# Side-chain swaps in a minibinder against a RES domain protein

The starting design is a 90-residue helical minibinder, modelled against a RES domain-containing protein from a Gammaproteobacteria bacterium.

Target sequence: MLIWRLVKSKHQHTAFSGIGSKLAGGRWTPIGVSAVYTSESPSLAMAEMLVHMETVHFKADYLLIPADLPDNIEILMLHEKKLPANWRNTYEDPKLQTIGKQWIESGASAVICVPSAVMPLEYNYILNPEHPDFEHIEILEAIPFDFDERLRR

Starting binder: SDEELQRDMKEYFKLFKELRDKNRKKTRAYLDGVEKELAASGDLSEEERKAVMKEASKEPGAYNRRQYRALAEAMGDSIEDAIEAAKKLL

Predicted structure:
Amino acid sequence: MLIWRLVKSKHQHTAFSGIGSKLAGGRWTPIGVSAVYTSESPSLAMAEMLVHMETVHFKADYLLIPADLPDNIEILMLHEKKLPANWRNTYEDPKLQTIGKQWIESGASAVICVPSAVMPLEYNYILNPEHPDFEHIEILEAIPFDFDERLRR
Amino acid sequence: SDEELQRDMKEYFKLFKELRDKNRKKTRAYLDGVEKELAASGDLSEEERKAVMKEASKEPGAYNRRQYRALAEAMGDSIEDAIEAAKKLL
């Protein structure tokens, strides 16, 4: 199964290390926790980045990086109904970050499937780069990516 | 409450890991049986044996993934239903 991560070209070599989320945190993980955020499709990966972009960011060079989840990898799936009210509108909700940290600490899986806050009915895949099964995820060749200039409007 | 959600999610992750470990043991036992049969035949190259073992892992993997998806569906009703469903599978 393919999953997708969009990054600036300068971050290619650390794209799957989890260092970005460790330093800055994310919706599902607090600062200090390594995690890799990926999307079910290239278009979702683009949408997830667009909601945080400033006009100056469109000048950077980007890479779309596919990864392959092997057929037997365990994926823990969360249901949207269990999430706090208004979870879509709060990027750094401590309740979501606590859930993600608990998942990481449990070692239950290398992969968690969470609903997208950006696109209804679509899913993001968060990876634990420190999980023993992470080594079975195959990071594939990066693809140059250019945003359509009309998205800057 | 937030404290109840955190407690229940922690219990769910623990049970998920226990179920995963149980399912991995069952899958390994099945694949060991397949490998023993291939070794007894003696006719396959190492590459051919790897291909057979990869193919043999698909059905147990799909069965296990259906269980994990069913837990997520039960969670849609309540976290307590997902916890109970995981316990029944253990």

Binder helix 1 runs across the target, with Met9 on target Ile99 and Tyr12, Phe13 and Phe16 gathered around target Leu76. Further along, its Arg20 and Arg24 make polar contacts. Binder helix 2 follows the target loop from Asp71 to His79.

All structures and binding effects here are computed, not measured. Each candidate is compared with the reference, meaning the best design so far, and every swap is in the binder.

## 1. p.Ser57Thr

Ser57, in helix 2, has no steady target contact. The swap is predicted to benefit binding, so this candidate becomes the reference. Thr57 grazes target Asn72, and binder Lys58 now rests on target Asp71. The added methyl may help this stretch settle against the loop.

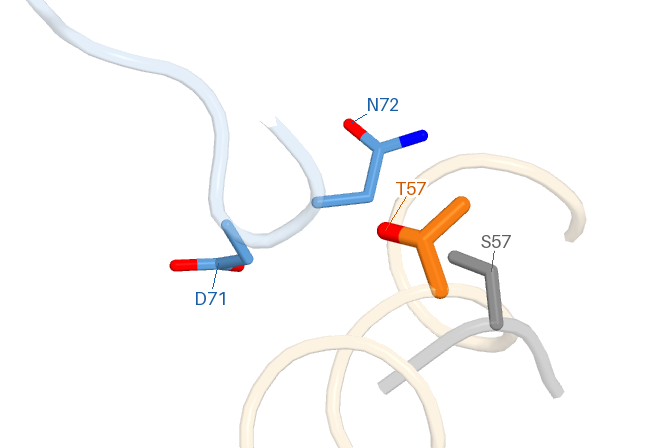
p.Ser57Thr beside target Asp71 and Asn72, with the old side chain gray, the new one orange and target residues blue. These views use one predicted model apiece and draw its polar contacts as dashes; only those that persist from model to model count as bonds in the text.

## 2. p.Lys10Arg/p.Lys58Gly

Lys10 in helix 1 only brushes target Gln102, while Lys58 lies against target Asp71. Together the swaps are predicted to reduce affinity, and both are dropped. Arg10 packs on Gln102, but Gly58 has no steady contact, and binder Asp2 loses its salt bridge to target Lys95. Glycine could also loosen helix 2, though neither swap is tested alone.

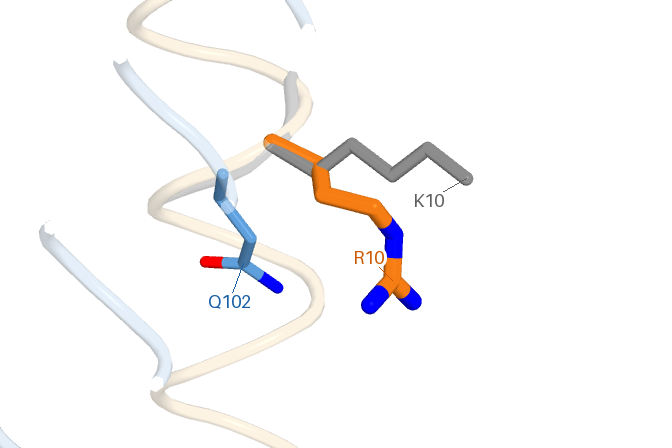
p.Lys10Arg with target Gln102.

## 3. p.Arg20Trp

Arg20 lies on target Glu74 and hydrogen-bonds to the backbone of target Gly107 and Ala108. In the model, this candidate binds far worse than the reference. Trp20 keeps Glu74 and reaches target His131, Pro132 and Asp133, but the backbone bonds vanish, as does binder Lys17's bond to target Ser106. Binder Arg24 also loses its salt bridge to Glu74. A bulky ring seems a poor replacement for arginine's spread of hydrogen-bond donors.

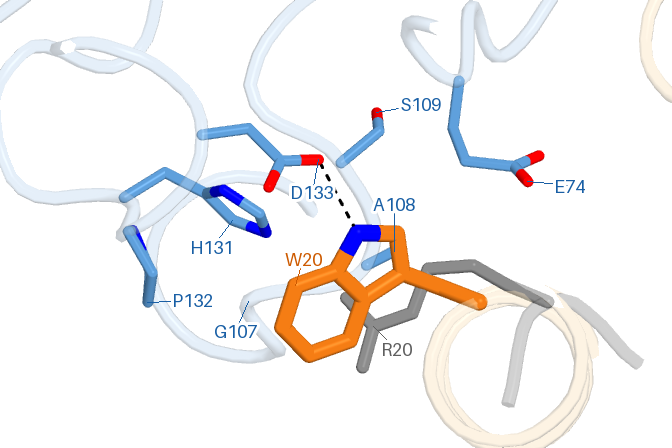
p.Arg20Trp among target Glu74, Gly107, Ala108, His131, Pro132 and Asp133.

## 4. p.Phe13Ile/p.Ser78Val

Phe13 sits against target Leu76, Gln102 and Trp103, while the loop residue Ser78 skims target Lys82. This pair roughly matches the reference in predicted binding and is not kept. Ile13 retains only Gln102, and Val78 still just skims Lys82. New contacts, including binder Leu5 on target Ile99 and binder Met9 on target Leu78, may offset the missing ring.

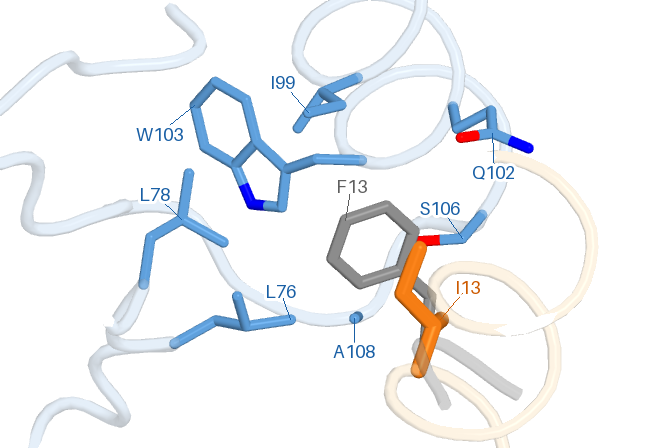
p.Phe13Ile near target Leu76, Gln102 and Trp103.

## 5. p.Pro60Ala/p.Ile83Val

Neither Pro60 in helix 2 nor Ile83 in helix 3 has a steady target contact. So here's the deal: this variant is predicted to bind far better, and it becomes the reference. The new residues also stay off the target. Elsewhere, binder Leu5 gains target Lys82 and Ile99, and binder Asp8 gains Lys82, while binder Met75 leaves target Leu78 and His79. Removing a proline may regularize helix 2 and reseat the binder, but the smaller side chain at 83 could matter too.

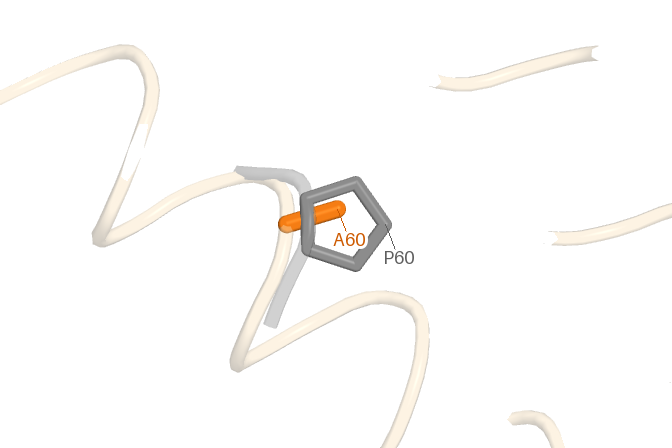
p.Pro60Ala, with no target residue close enough to draw.

## 6. p.Met9Pro

Met9 nestles against target Leu78, Lys82 and Ile99. The swap is thought to leave the binder less able to bind. Pro9 makes only glancing contact with target Ile99 and Gln102, and binder Leu5 comes off Lys82 and Ile99. Proline probably both underfills the patch and disturbs helix 1, since it lacks a backbone NH.

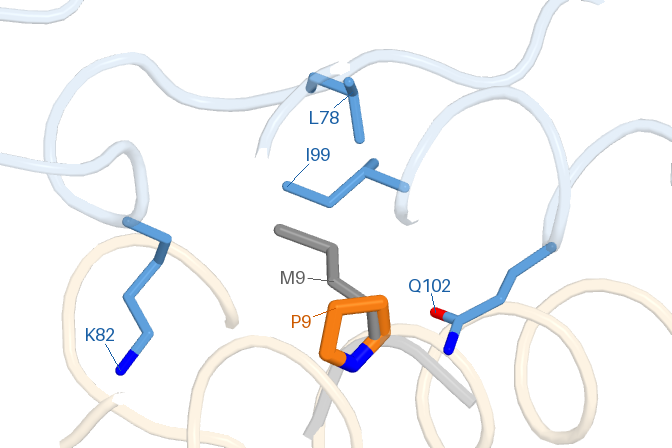
p.Met9Pro with target Leu78, Lys82, Ile99 and Gln102.

## 7. p.Gly61Ala

Gly61, in helix 2, sits at the fringe of target Asp71 and Asn72. For predicted binding, the swap is inconsequential, and the reference stays. Ala61 packs on both residues, but binder Lys58 lets go of Asp71, so one contact may simply replace another.

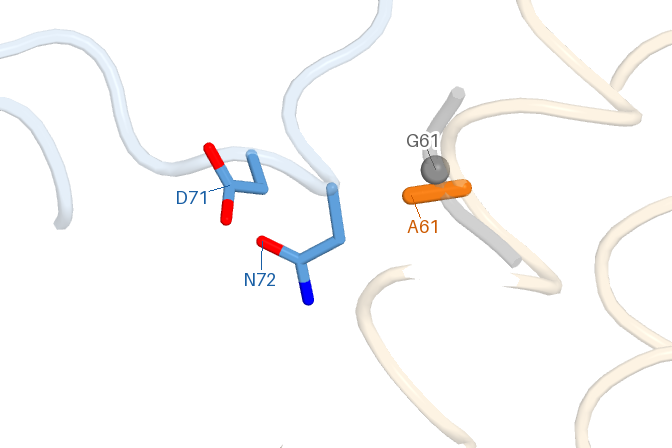
p.Gly61Ala beside target Asp71 and Asn72.

## 8. p.Arg24Lys/p.Arg65Gln

Arg24 forms salt bridges with target Glu74 and Asp133, and Arg65 hydrogen-bonds to the backbone of target Asp71 and Ile73. The pair is predicted to preserve affinity and is not carried forward. Lys24 keeps the salt bridges, as its positive charge allows. Gln65 instead packs on target Ile75 and bonds to its backbone, which suggests the loop offers alternative footholds.

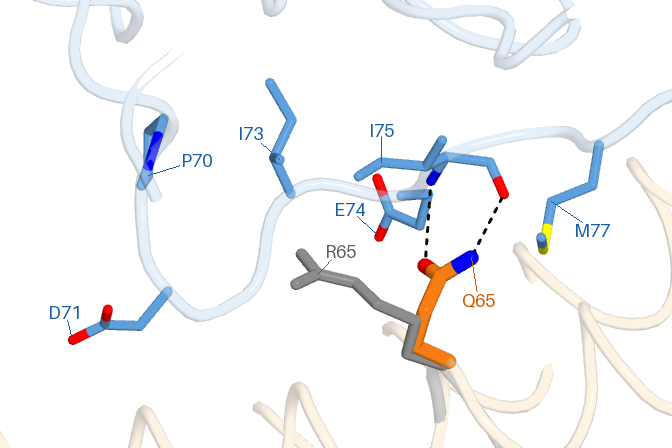
p.Arg65Gln along target Asp71, Ile73 and Ile75.

## 9. p.Leu5Glu/p.Gly61Lys

Leu5 packs against target Lys82, Pro84 and Ile99, while Gly61 lightly touches target Asp71 and Asn72. Versus the reference, this candidate is expected to bind far worse. The model cannot place it reliably, so its contacts are unknown. A charge on Leu5's largely nonpolar patch could be costly, and lysine may crowd a spot that accepts alanine, but the effects cannot be separated.

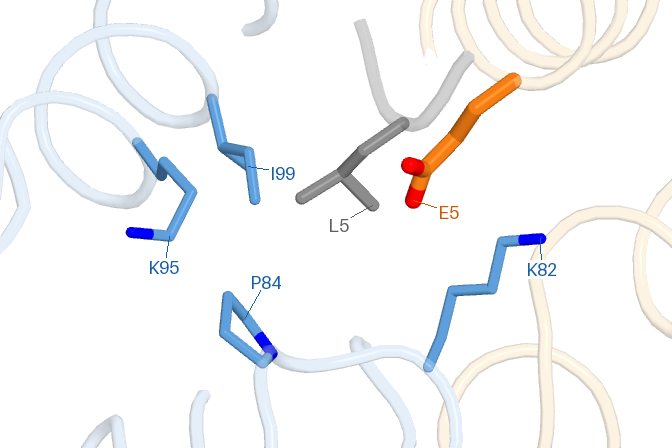
p.Leu5Glu laid onto the earlier design's pose, near target Lys82, Pro84 and Ile99.

## 10. p.Phe16Glu

Phe16 spans target Glu74, Ile75, Leu76, Ala108 and Ser109. In predicted binding, the candidate falls far short of the reference. Glu16 holds only Leu76, and binder Leu5 and Asp8 come away from target Lys82. Losing the broad ring probably unseats helix 1, and a negative charge near Glu74 may add to the cost.

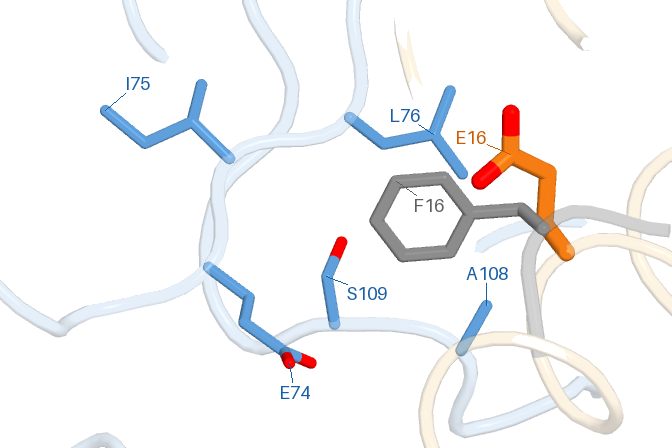
p.Phe16Glu among target Glu74, Ile75, Leu76, Ala108 and Ser109.

## 11. p.Phe16Gln/p.Arg24Leu

Phe16 occupies that same site, and Arg24 pairs with target Glu74 and Asp133. The prediction for this variant is that it binds far worse. Gln16 reaches only target Leu76, while Leu24 loses the salt bridges and scarcely meets Glu74. Either swap could hurt, though neutral glutamine sheds the same contacts as glutamate, hinting that shape matters at 16.

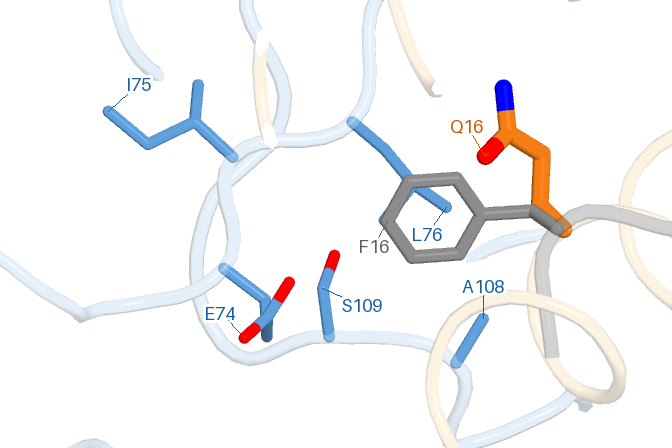
p.Phe16Gln with target Glu74, Ile75, Leu76, Ala108 and Ser109.

## 12. p.Arg65Met

Arg65 donates hydrogen bonds to the backbone of target Asp71 and Ile73. The swap is thought to leave the binder about as able to bind, and it is not adopted. Met65 lies along target Glu74, Ile75 and Met77. Packing apparently makes up for the lost bonds, so charge seems optional here.

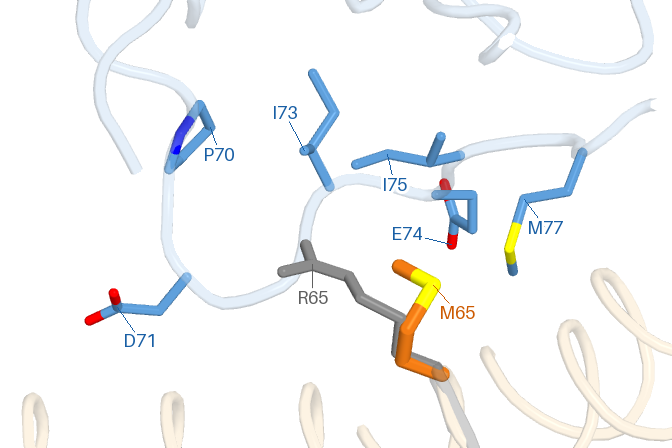
p.Arg65Met near target Asp71, Ile73, Glu74, Ile75 and Met77.

## 13. p.Gly33Asp

Gly33 lies far along helix 1, without a steady target contact. The swap has no clear effect on predicted binding, so the reference stands. Asp33 also stays off the target, which likely explains the tolerance.

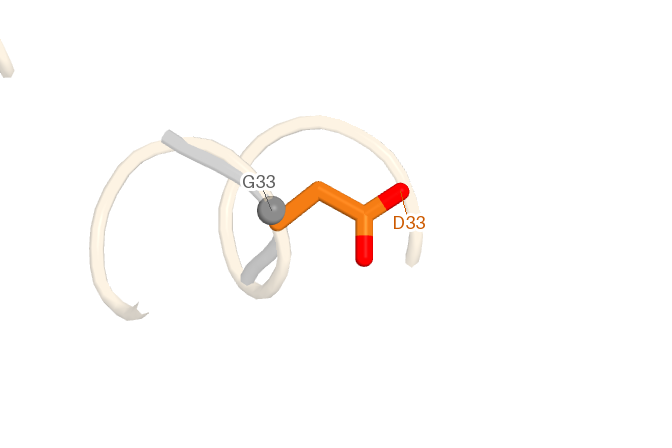
p.Gly33Asp, with no target residue near enough to show.

## 14. p.Lys58Gln

Lys58 rests on target Asp71. Glutamine is predicted to leave affinity about level, and the reference is unchanged. Gln58 keeps the packing and adds a hydrogen bond to Asp71, so a neutral polar side chain appears to serve as well as a positive one.

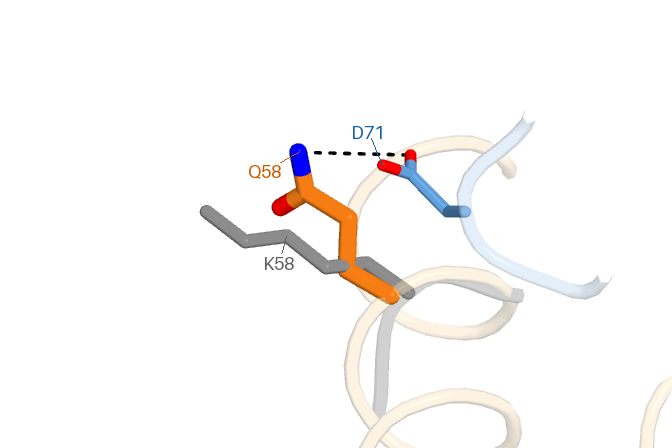
p.Lys58Gln with target Asp71.

## 15. p.Phe16Met

Phe16 bridges the target loops at Glu74 to Leu76 and Ala108 to Ser109. Versus the reference, the methionine variant is modelled to bind far worse. Met16 keeps only Leu76, and binder Leu5 loses target Lys82, Pro84 and Ile99. Hydrophobicity alone seems insufficient: like glutamate and glutamine, methionine lacks the flat, rigid face that covers both loops.

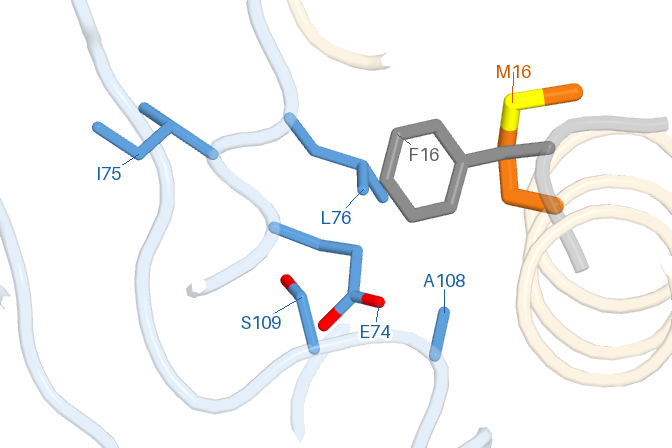
p.Phe16Met among target Glu74, Ile75, Leu76, Ala108 and Ser109.

## The final design and what the target wants

The best design is candidate 5, carrying p.Ser57Thr/p.Pro60Ala/p.Ile83Val. It is predicted to bind far better than the start, with a confidently modelled interface.

Final binder: SDEELQRDMKEYFKLFKELRDKNRKKTRAYLDGVEKELAASGDLSEEERKAVMKEATKEAGAYNRRQYRALAEAMGDSIEDAVEAAKKLL

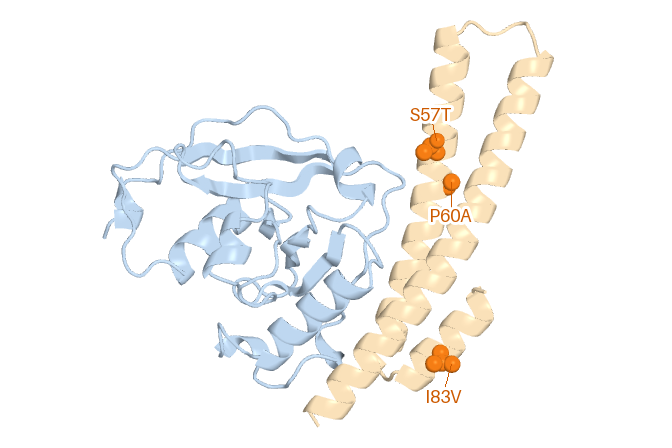
The final complex, with the target pale blue, the binder pale orange and side chains that differ from the start as orange spheres.

The predictions favor an intact helix 1 carrying the interface. Its clearest needs are phenylalanine at 16, between the target's Leu76 and Ala108 loops, and arginine at 20, bonding to the backbone of target Gly107 and Ala108. Nonpolar Leu5 and Met9 suit the patch around target Ile99, and a positive residue at 24 suits target Glu74 and Asp133, though the evidence at 5 and 24 comes from paired swaps. Phe13 packs broadly but may be replaceable.

Helix 2 appears more forgiving, accepting glutamine at 58, alanine at 61 and methionine at 65. The predictions favor threonine at 57, and Ala60 together with Val83 away from the interface. They argue against proline at 9, tryptophan at 20 and flexible replacements for the ring at 16, and for caution with Gly58, Glu5 and Lys61, each seen only in a losing pair.